A binder for this site on YwpF, a protein from Bacillales, faces two kinds of chemistry side by side. Hydrophobic side chains on the target's helices and strands offer surface to bury, but they lie among arginines and glutamates, which are costly to shield from water without a polar partner. The binder is a 68-residue minibinder with three helices. Every structure and every verdict on binding here comes from computation rather than experiment.

Target sequence: MKTFKMISVGILADEKIQDFPLIDGIIINQENSHRMWILEMFIDQQHEKLFEDWKESEELLEARVVISYPENEPAGFRVAVDAVERIGDHISVLLKGRLKRARTQYAEHLLEELITEGLSGDELLKRFESDMRERPRLKKDRELE

Starting binder: GPEEEKAEFEAAFRAFLETFFERARNGASQDELTDLMFRFFDDMLEQNPNYEQFFDRGFSLVIFALSQ

Modelled complex:
């Protein structure tokens, strides 16, 4: 089990990002074969109904969190509300889910497409670097729609 | 801090490259080497999600090596 300090958290739902000021926060990698993460938010009780509604609906959320140090880029998690507990004037919210691997997945699919096109050498490298910057939609991603 | 996280990633990446080149010398296919690379990066994310900010240069170096 590995734990990290959660410095800040924003939640994307219904195309809106809402920031939740943390009194405290922790991120836990259980280090099991299911690659499941737990995010615990200790926040003001005013948000209790919102998180209870998300728990009841089982809505899948994107959490964007700054981990360990405030200078780090945010990481994305795809999570659902697992538990909400009232503790005095605050709530403890548990989110469970998986780390988003969008960059690595994109890179893997991109490389596969470029090799399939027959690219190699400097040409492959130049195309890979350009597409990683511009992020065109891949043929594989279009087919999954 | 983030500089320490970068050094940790770079040390792991150097160790990975030694495995990568050994497999290549022993006849691993381009597909096998590509899978090895993406497994490495996935494992790094499980170690510390903050390592992702260093991945692009790592991808470029491995792809350069594959093109040799």
């Amino acid at each position: 089990m590995k734990t990290f300090k959660m410095i800040s958290v924003g939640i994307l739902a219904d195309e809106k990002i809402q920031d939740f000021p943390l009194i405290d926060g922790i991120i836990i990698n259980q280090e099991n074969s299911h690659r499941m993460w737990i995010l615990e938010m200790f926040i003001d009780q005013q948000h209790e109904k919102l998180f209870e509604d998300w728990k009841e609906s089982e809505e899948l959320l994107e959490a964007r969190v700054v981990i360990s140090y405030p200078e780090n880029e945010p990481a994305g998690f795809r999570v659902a509300v697992d538990a909400v507990e009232r503790i005095g004037d605050h709530i403890s919210v548990l989110l469970k889910g998986r780390l988003k691997r969008a960059r690595t997945q994109y890179a893997e699919h991109l490389l596969e497409e470029l090799i399939t096109e027959g690219l190699s050498g400097d040409e492959l490298l130049k195309r890979f670097e350009s597409d990683m910057r511009e992020r065109p939609r891949l043929k594989k991603d279009r087919e999954l729609e | 801090g983030p500089e320490e996280e970068k050094a940790e990633f770079e040390a792991a990446f150097r160790a990975f490259l030694e495995t990568f080149f050994e497999r290549a010398r022993n006849g691993a296919s381009q597909d096998e080497l590509t899978d090895l690379m993406f497994r490495f990066f996935d494992d790094m994310l499980e170690q510390n999600p903050n390592y992702e900010q260093f991945f692009d240069r790592g991808f470029s170096l491995v792809i350069f090596a594959l093109s040799q």

In the starting model, the binder's first helix meets the target loop around Y69. Its second helix sets F38 against target L111 and pairs D42 and E46 with target R101, while its third brings F59 and I63 to the patch around target F128. Each trial makes its swaps in the parent sequence, meaning the best design so far. The swaps come in groups, so any explanation that singles one out is an inference.

Trial 1 makes F38D, L45F and S60E, and is predicted to bind far worse. Binder F38 rests on target A107, E108 and L111, whereas aspartate finds no stable partner, plausibly because it is short and repelled by E108. Binder F45 keeps target R101 but loses L99, and binder E60 gives up the serine's hydrogen bond to target E129. The binder shifts, and its F20 takes over target L111 and L124.

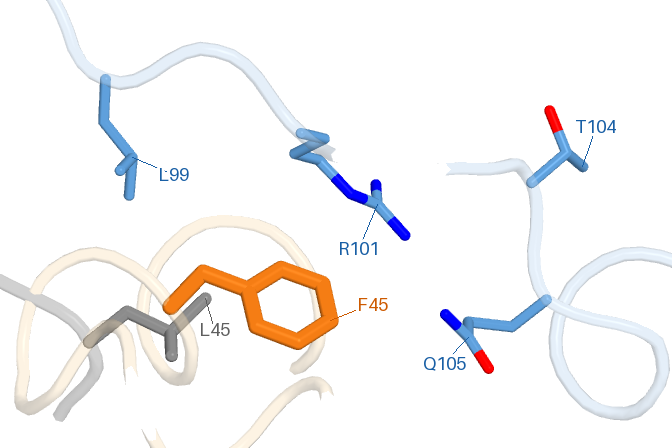
L45F is shown with the old side chain in gray, the new one in orange, and target L99, R101, T104 and Q105 in blue. Dashes in these pictures mark polar contacts in a single prediction; the description keeps to bonds found in a majority of the models.

In trial 2, D42H and I63L are predicted to diminish binding sharply. In the parent sequence, D42 forms a salt bridge and a backbone hydrogen bond with target R101, and I63 nestles among target L111, L124, L125 and F128. The variant cannot be placed reliably, so its contacts are unknown. Losing the negative charge and reshaping the hydrophobic side chain could each contribute.

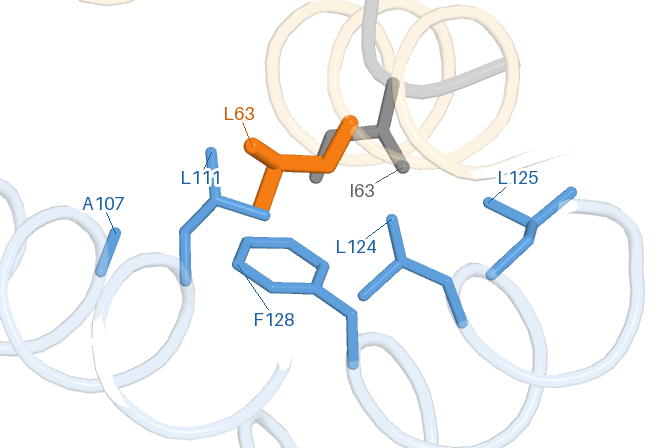
I63L is shown near target L111, L124, L125 and F128, with the variant laid onto the parent's pose.

Trial 3 combines G1P, F38P and S67E, and the result is predicted to bind much worse. Binder P1 gains a firmer contact with target Y69, and binder E67 stays against target G121. Proline at binder position 38 retains only target E108, leaving A107 and L111. It also lacks the backbone hydrogen that a helix needs, which may explain why the pose changes and binder E46 loses its salt bridge to target R101.

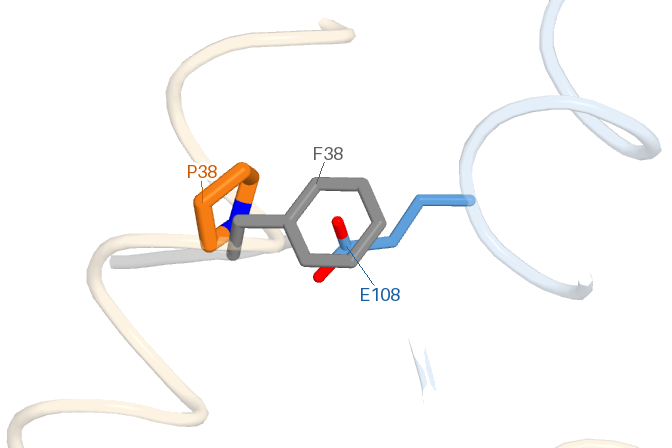
F38P is shown beside target E108, with the old binder laid onto the new pose.

With D43K and E46N, trial 4 is predicted to bind worse. Binder E46 lies against target R35 and forms a salt bridge with R101. Asparagine hydrogen-bonds to target N29 but engages neither arginine. Binder D43 only grazes target R35, and lysine makes no lasting contact. Removing two acids beside these arginines probably costs more than a neutral hydrogen bond returns.

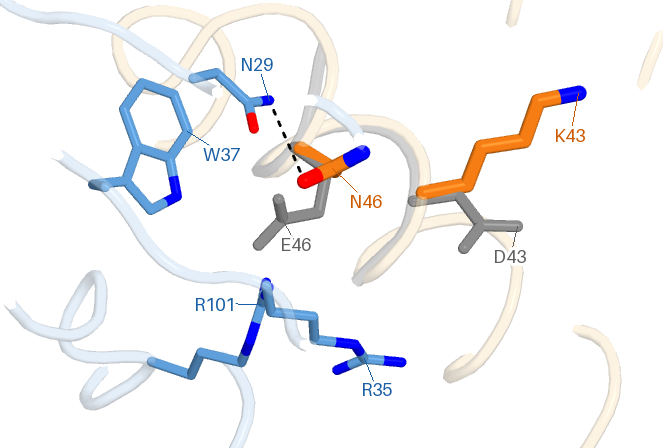
E46N and D43K are shown with target N29, R35, W37 and R101.

Trial 5 pairs E4L with D42E and is predicted to diminish binding greatly. Binder E4 only brushes target Y69, so suspicion falls more on position 42 and its hold on target R101. Glutamate keeps the charge but adds a carbon, suggesting that reach matters here. No dependable pose emerges to confirm this.

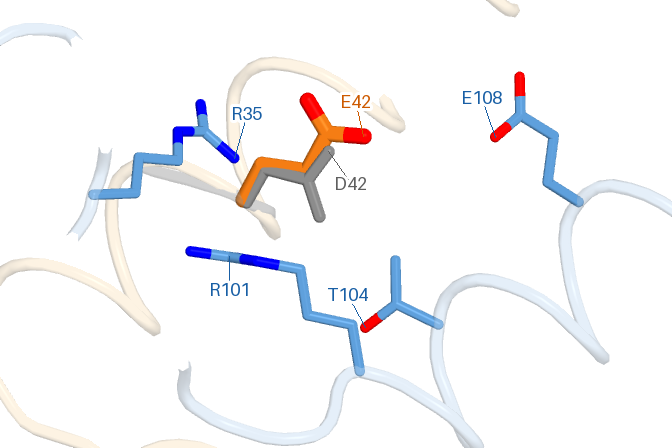
D42E is shown with target R35, R101, T104 and E108, the variant overlaid on the parent's pose.

The swaps of trial 6, E4K, F38Y and E52L, give a design predicted to bind far worse. Binder Y38 hydrogen-bonds to target E112 and stays on E108, but leaves A107 and L111. Binder position 52 trades target R103 for L99 and T104, while binder K4 has no steady partner. The binder moves and loses salt bridges to both target R101 and R103, which the new contacts apparently cannot repay.

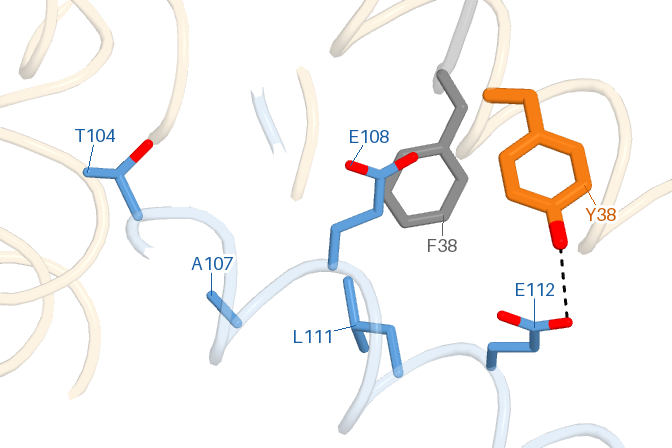
F38Y is shown among target A107, E108, L111 and E112.

Trial 7 introduces L36E and I63L, and is predicted to bind far worse. Binder position 36 has no regular target contact before or after. Leucine at binder position 63 holds none of the isoleucine's hydrophobic contacts, and the binder settles differently. Its branching may fit the patch poorly, though the new glutamate could also disturb the binder's own fold.

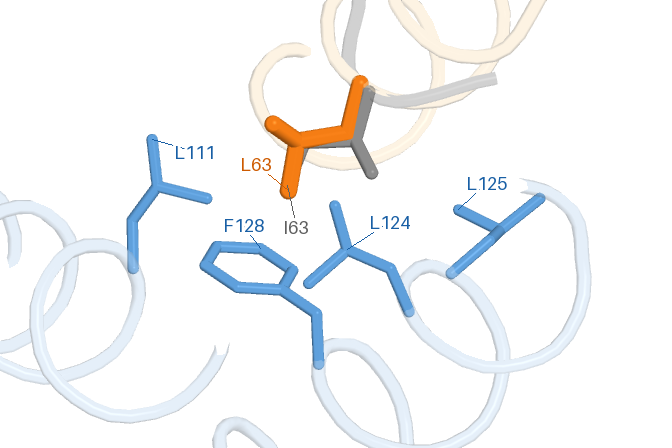
I63L is shown with target L111, L124, L125 and F128.

In trial 8, P2V and F64A are predicted to boost binding. Binder P2 lies against target Y69 and E71, which valine only skims, and alanine at binder position 64 hardly reaches target L125, where phenylalanine made full contact. These lighter contacts do not explain the gain. Both swaps pass into the parent sequence.

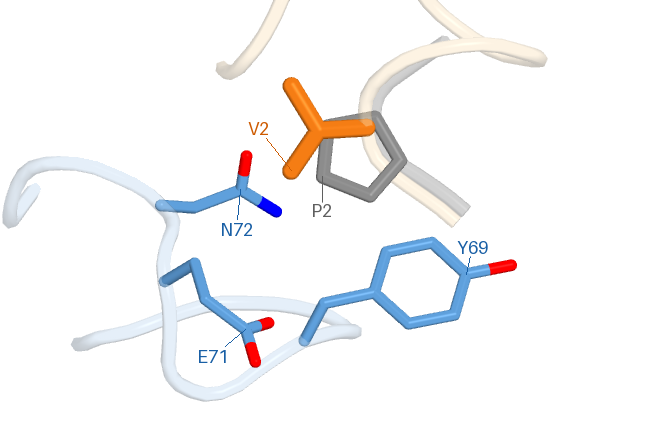
P2V is shown beside target Y69, E71 and N72.

Trial 9 applies E52K, I63V and A64L, which are predicted to diminish binding severely. No trustworthy pose results, leaving only the old contacts as a guide. Binder E52 lies on target R103, where lysine would bring like charges together. Valine would fill less of the patch occupied by binder I63, and leucine adds bulk near target L125.

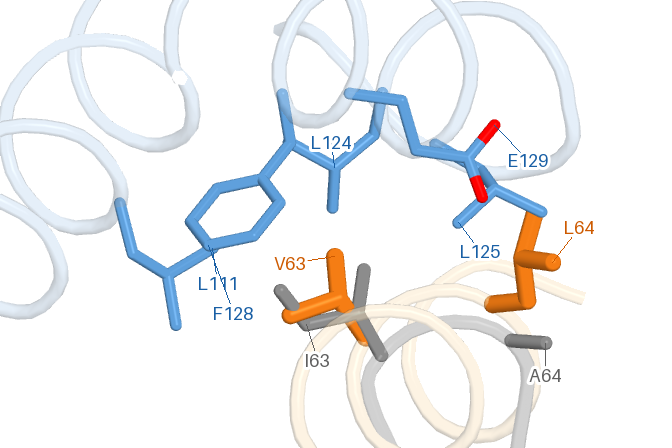
I63V and A64L are shown with target L111, L124, L125 and F128, the variant laid onto the parent's pose.

Carrying F38I, N50W and S60K, the design in trial 10 is predicted to bind much worse. The swaps remove the ring on target L111, the amide that hydrogen-bonds to the backbone of target I67, and the hydroxyl that bonds to target E129. Tryptophan may also crowd the loop around target N72, but the variant's placement is too uncertain to tell.

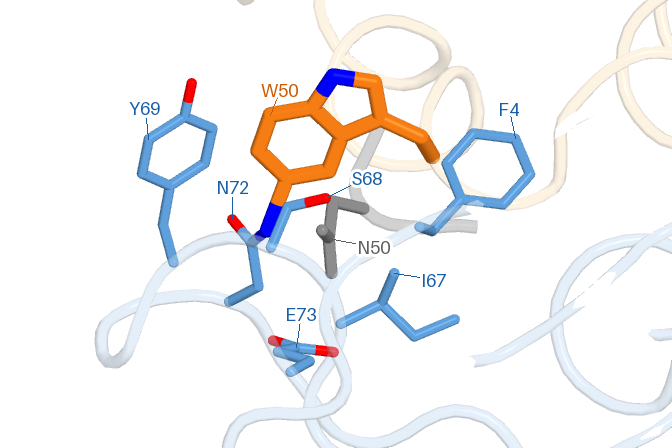
N50W is shown with target F4, I67, Y69 and N72.

Trial 11 makes F59Y and I63V, and is predicted to bind far worse. Tyrosine keeps the contacts of binder F59 with target A107, F128 and M132, and hydrogen-bonds to T104. Binder V63 still touches target L125 and F128 but no longer L111 or L124, and binder D42 loses its backbone hydrogen bond to target R101. An underfilled patch is a likely cost, and burying a hydroxyl may be another.

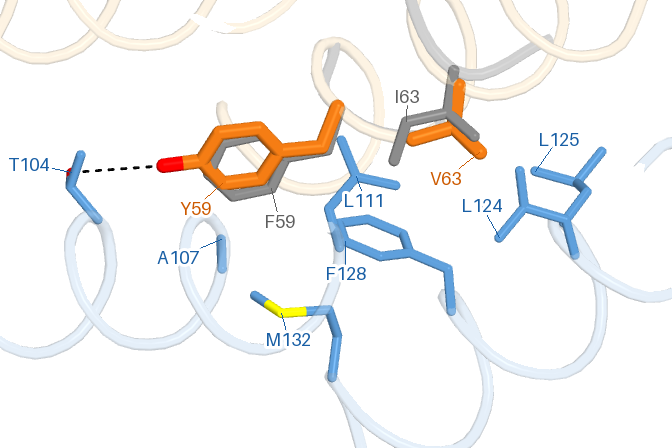
F59Y and I63V are shown with target T104, L111, L124, F128 and M132.

F38R, N48W and F59Q, in trial 12, are predicted to diminish binding by a wide margin. Binder R38 leaves target A107, E108 and L111 and only grazes E112. Binder W48 loses the asparagine's contact with target F4, and binder Q59 makes no stable contact. With polar groups replacing two phenylalanines, the binder repositions, putting its F16 and F20 on target L111 and its L17 on target F128. That surface seems to favor nonpolar cover.

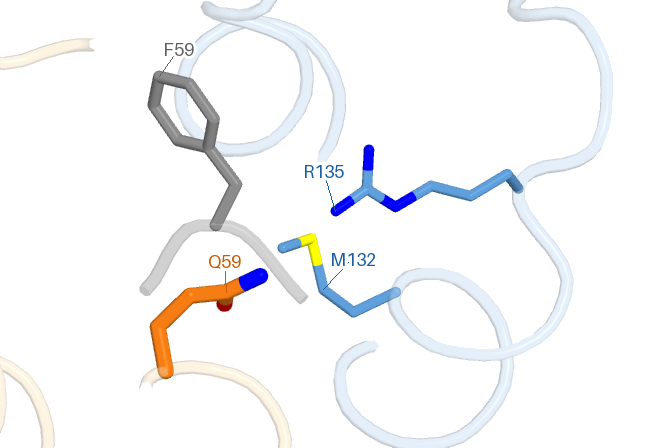
F59Q is shown with target M132 and R135, the old binder laid onto the new pose.

Trial 13 brings together D35K, N50A and F59M, and is predicted to bind better. Binder D35 sits close to target E108, so lysine may help by removing repulsion, even without a steady contact of its own. Binder A50 gives up the hydrogen bond to target I67. Binder M59, flexible and still hydrophobic, keeps target A107 and F128 while releasing T104 and M132. Elsewhere, binder E52 gains a salt bridge with target R103, and binder E46 exchanges a hydrogen bond to target N29 for one to W37. All three swaps join the parent sequence, with their separate contributions unresolved.

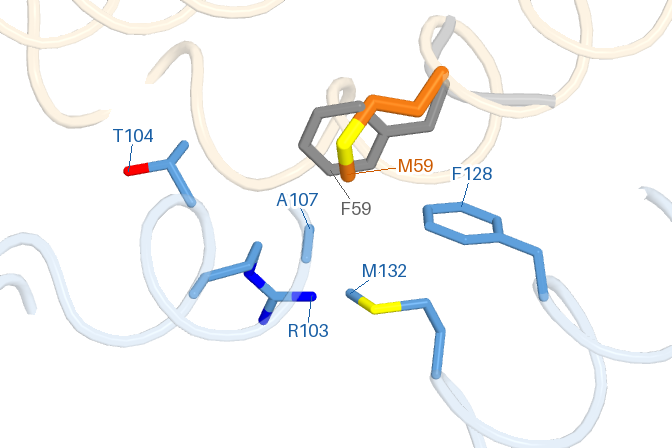
F59M is shown among target R103, T104, A107, F128 and M132.

In trial 14, D43A, F55W and A64G yield a design predicted to bind far worse. In the current parent sequence, D43 forms a salt bridge with target R35, which alanine cannot make. Binder F55 rests on target T104, whereas tryptophan only brushes A107. Glycine loses a faint contact with target L125 and may loosen the helix. The salt bridge from binder E52 to target R103 also goes.

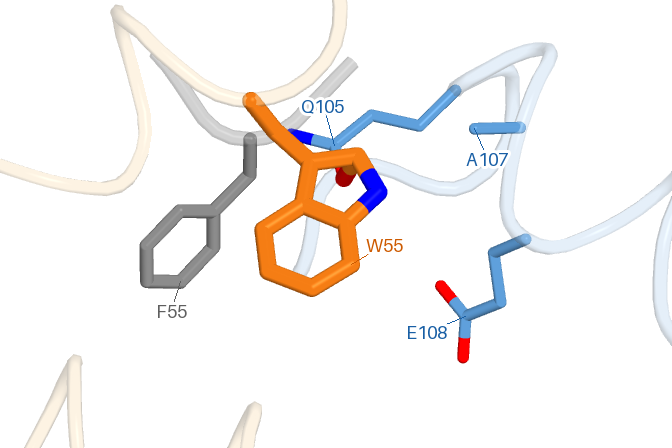
F55W is shown near target Q105, A107 and E108, with the old binder overlaid on the new pose.

Trial 15 makes D42P, E46L and P49Y, which are predicted to diminish binding heavily. Both acids that pair with target R101 disappear, and a proline enters the middle of the second helix. Tyrosine also replaces the compact binder P49, which sits against target W37, I67 and L99. Any of these could matter, and the model offers no reliable arrangement to inspect.

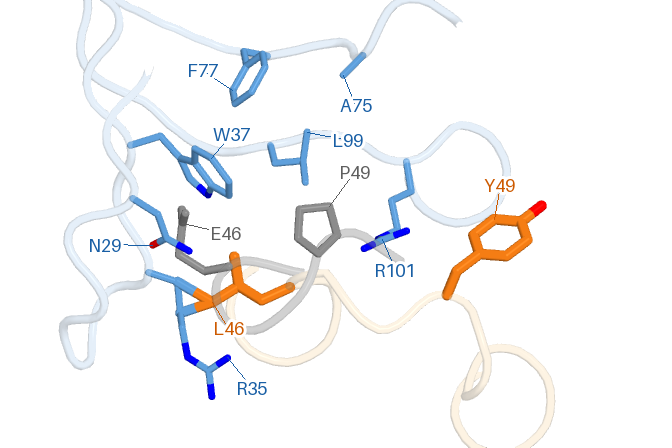
E46L and P49Y are shown with target N29, R35, W37, L99 and R101.

With D56F and S60T, trial 16 is predicted to leave binding about the same. Binder position 56 exchanges a salt bridge to target R103 for packing against E129, M132 and R133. Binder T60 touches target L125 and E129 but lacks the serine's hydrogen bond, and binder E52 loses its salt bridge too. New packing may roughly offset the lost polar contacts. The parent sequence stays as it is.

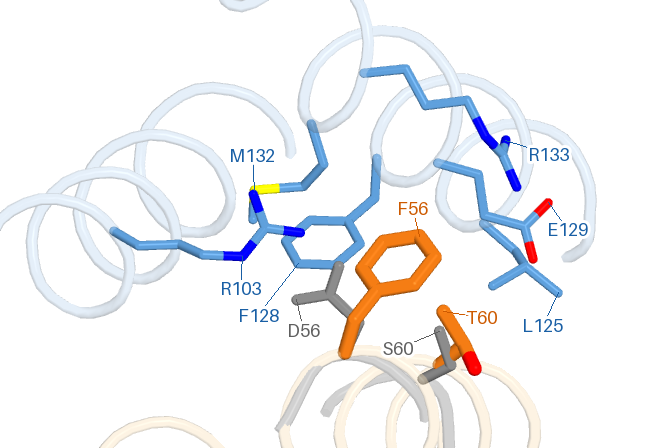
D56F and S60T are shown with target R103, L125, E129, M132 and R133.

Trial 17 pairs L45Y with M59L and is predicted to bind much worse. Binder Y45 keeps the leucine's contacts with target L99 and R101 and adds a hydrogen bond to T104. Binder L59 holds target F128 but trades A107 for M132. The binder is displaced, losing hydrogen bonds from its D42 to target R101 and its E46 to target W37. As with L45F, a ring at position 45 may be too bulky for the original pose.

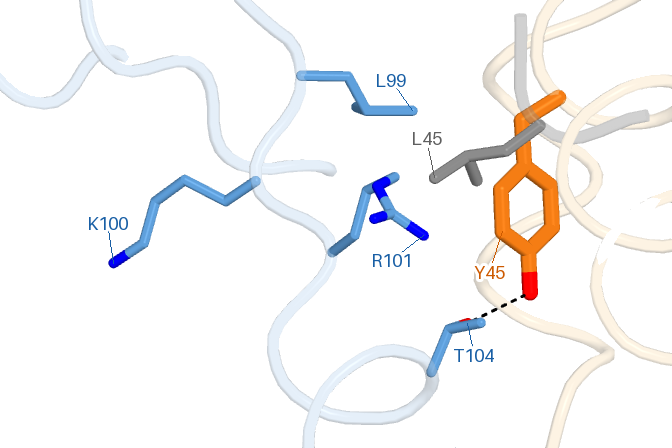
L45Y is shown beside target L99, K100, R101 and T104.

In trial 18, T34M, F41N and A64W are predicted to diminish binding substantially. All three positions start with only glancing contacts. Binder M34 now reaches target L111, E112 and I115, and binder N41 hydrogen-bonds to target E108, while binder W64 still hardly meets target L125. However, binder F38 loses target A107 and L111, and binder D42 drops its backbone hydrogen bond to target R101 and sits near the like charge of E108. The new contacts appear to displace more useful ones.

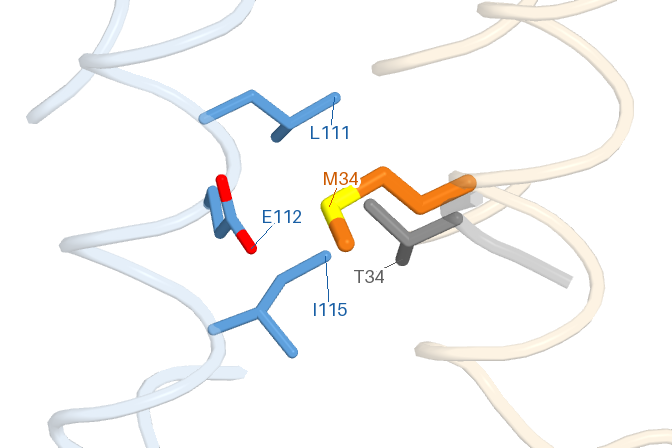
T34M is shown with target L111, E112 and I115.

The best design overall comes from trial 13. It carries P2V, D35K, N50A, F59M and F64A, has a confidently modelled interface, and is predicted to bind far better than the start.

Final binder: GVEEEKAEFEAAFRAFLETFFERARNGASQDELTKLMFRFFDDMLEQNPAYEQFFDRGMSLVIAALSQ

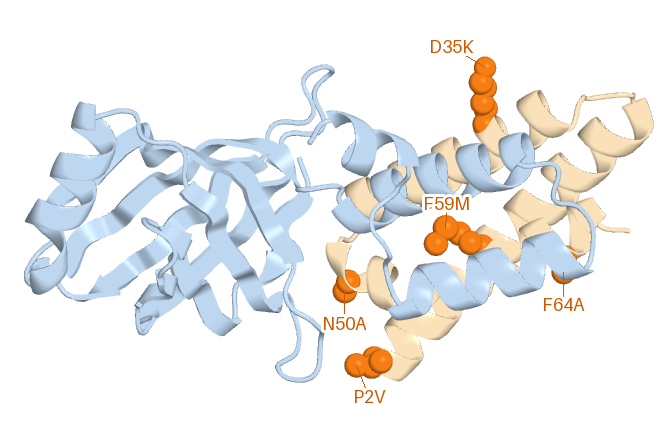
The final complex is shown with the target in pale blue, the binder in pale orange, and the side chains that differ from the start as orange spheres.

The predictions favor a binder that meets the target's arginines with acids. Binder D42, D43 and E46 engage target R35 and R101, and every variant that changes one of them fares worse, including one that only lengthens the acid at 42 alongside a peripheral swap. Binder E52 and D56 pair with target R103, though packing from a phenylalanine at 56 appears able to stand in. Near target E108, the predictions lean against an acid at binder position 35 or 38.

For the hydrophobic surfaces, they favor a close fit: binder F38 on target A107 and L111, binder L45 on target L99, binder P49 against target W37 and I67, and binder I63 among target L111, L124, L125 and F128. Methionine or phenylalanine suits binder position 59, and alanine is enough at 50 and 64. Since no swap is tested alone, the cautions are provisional: avoid polar groups at 38 and 59, aromatic rings at 45, leucine or valine at 63, proline within the second helix, and added contacts that pull the binder's acids away from target R101.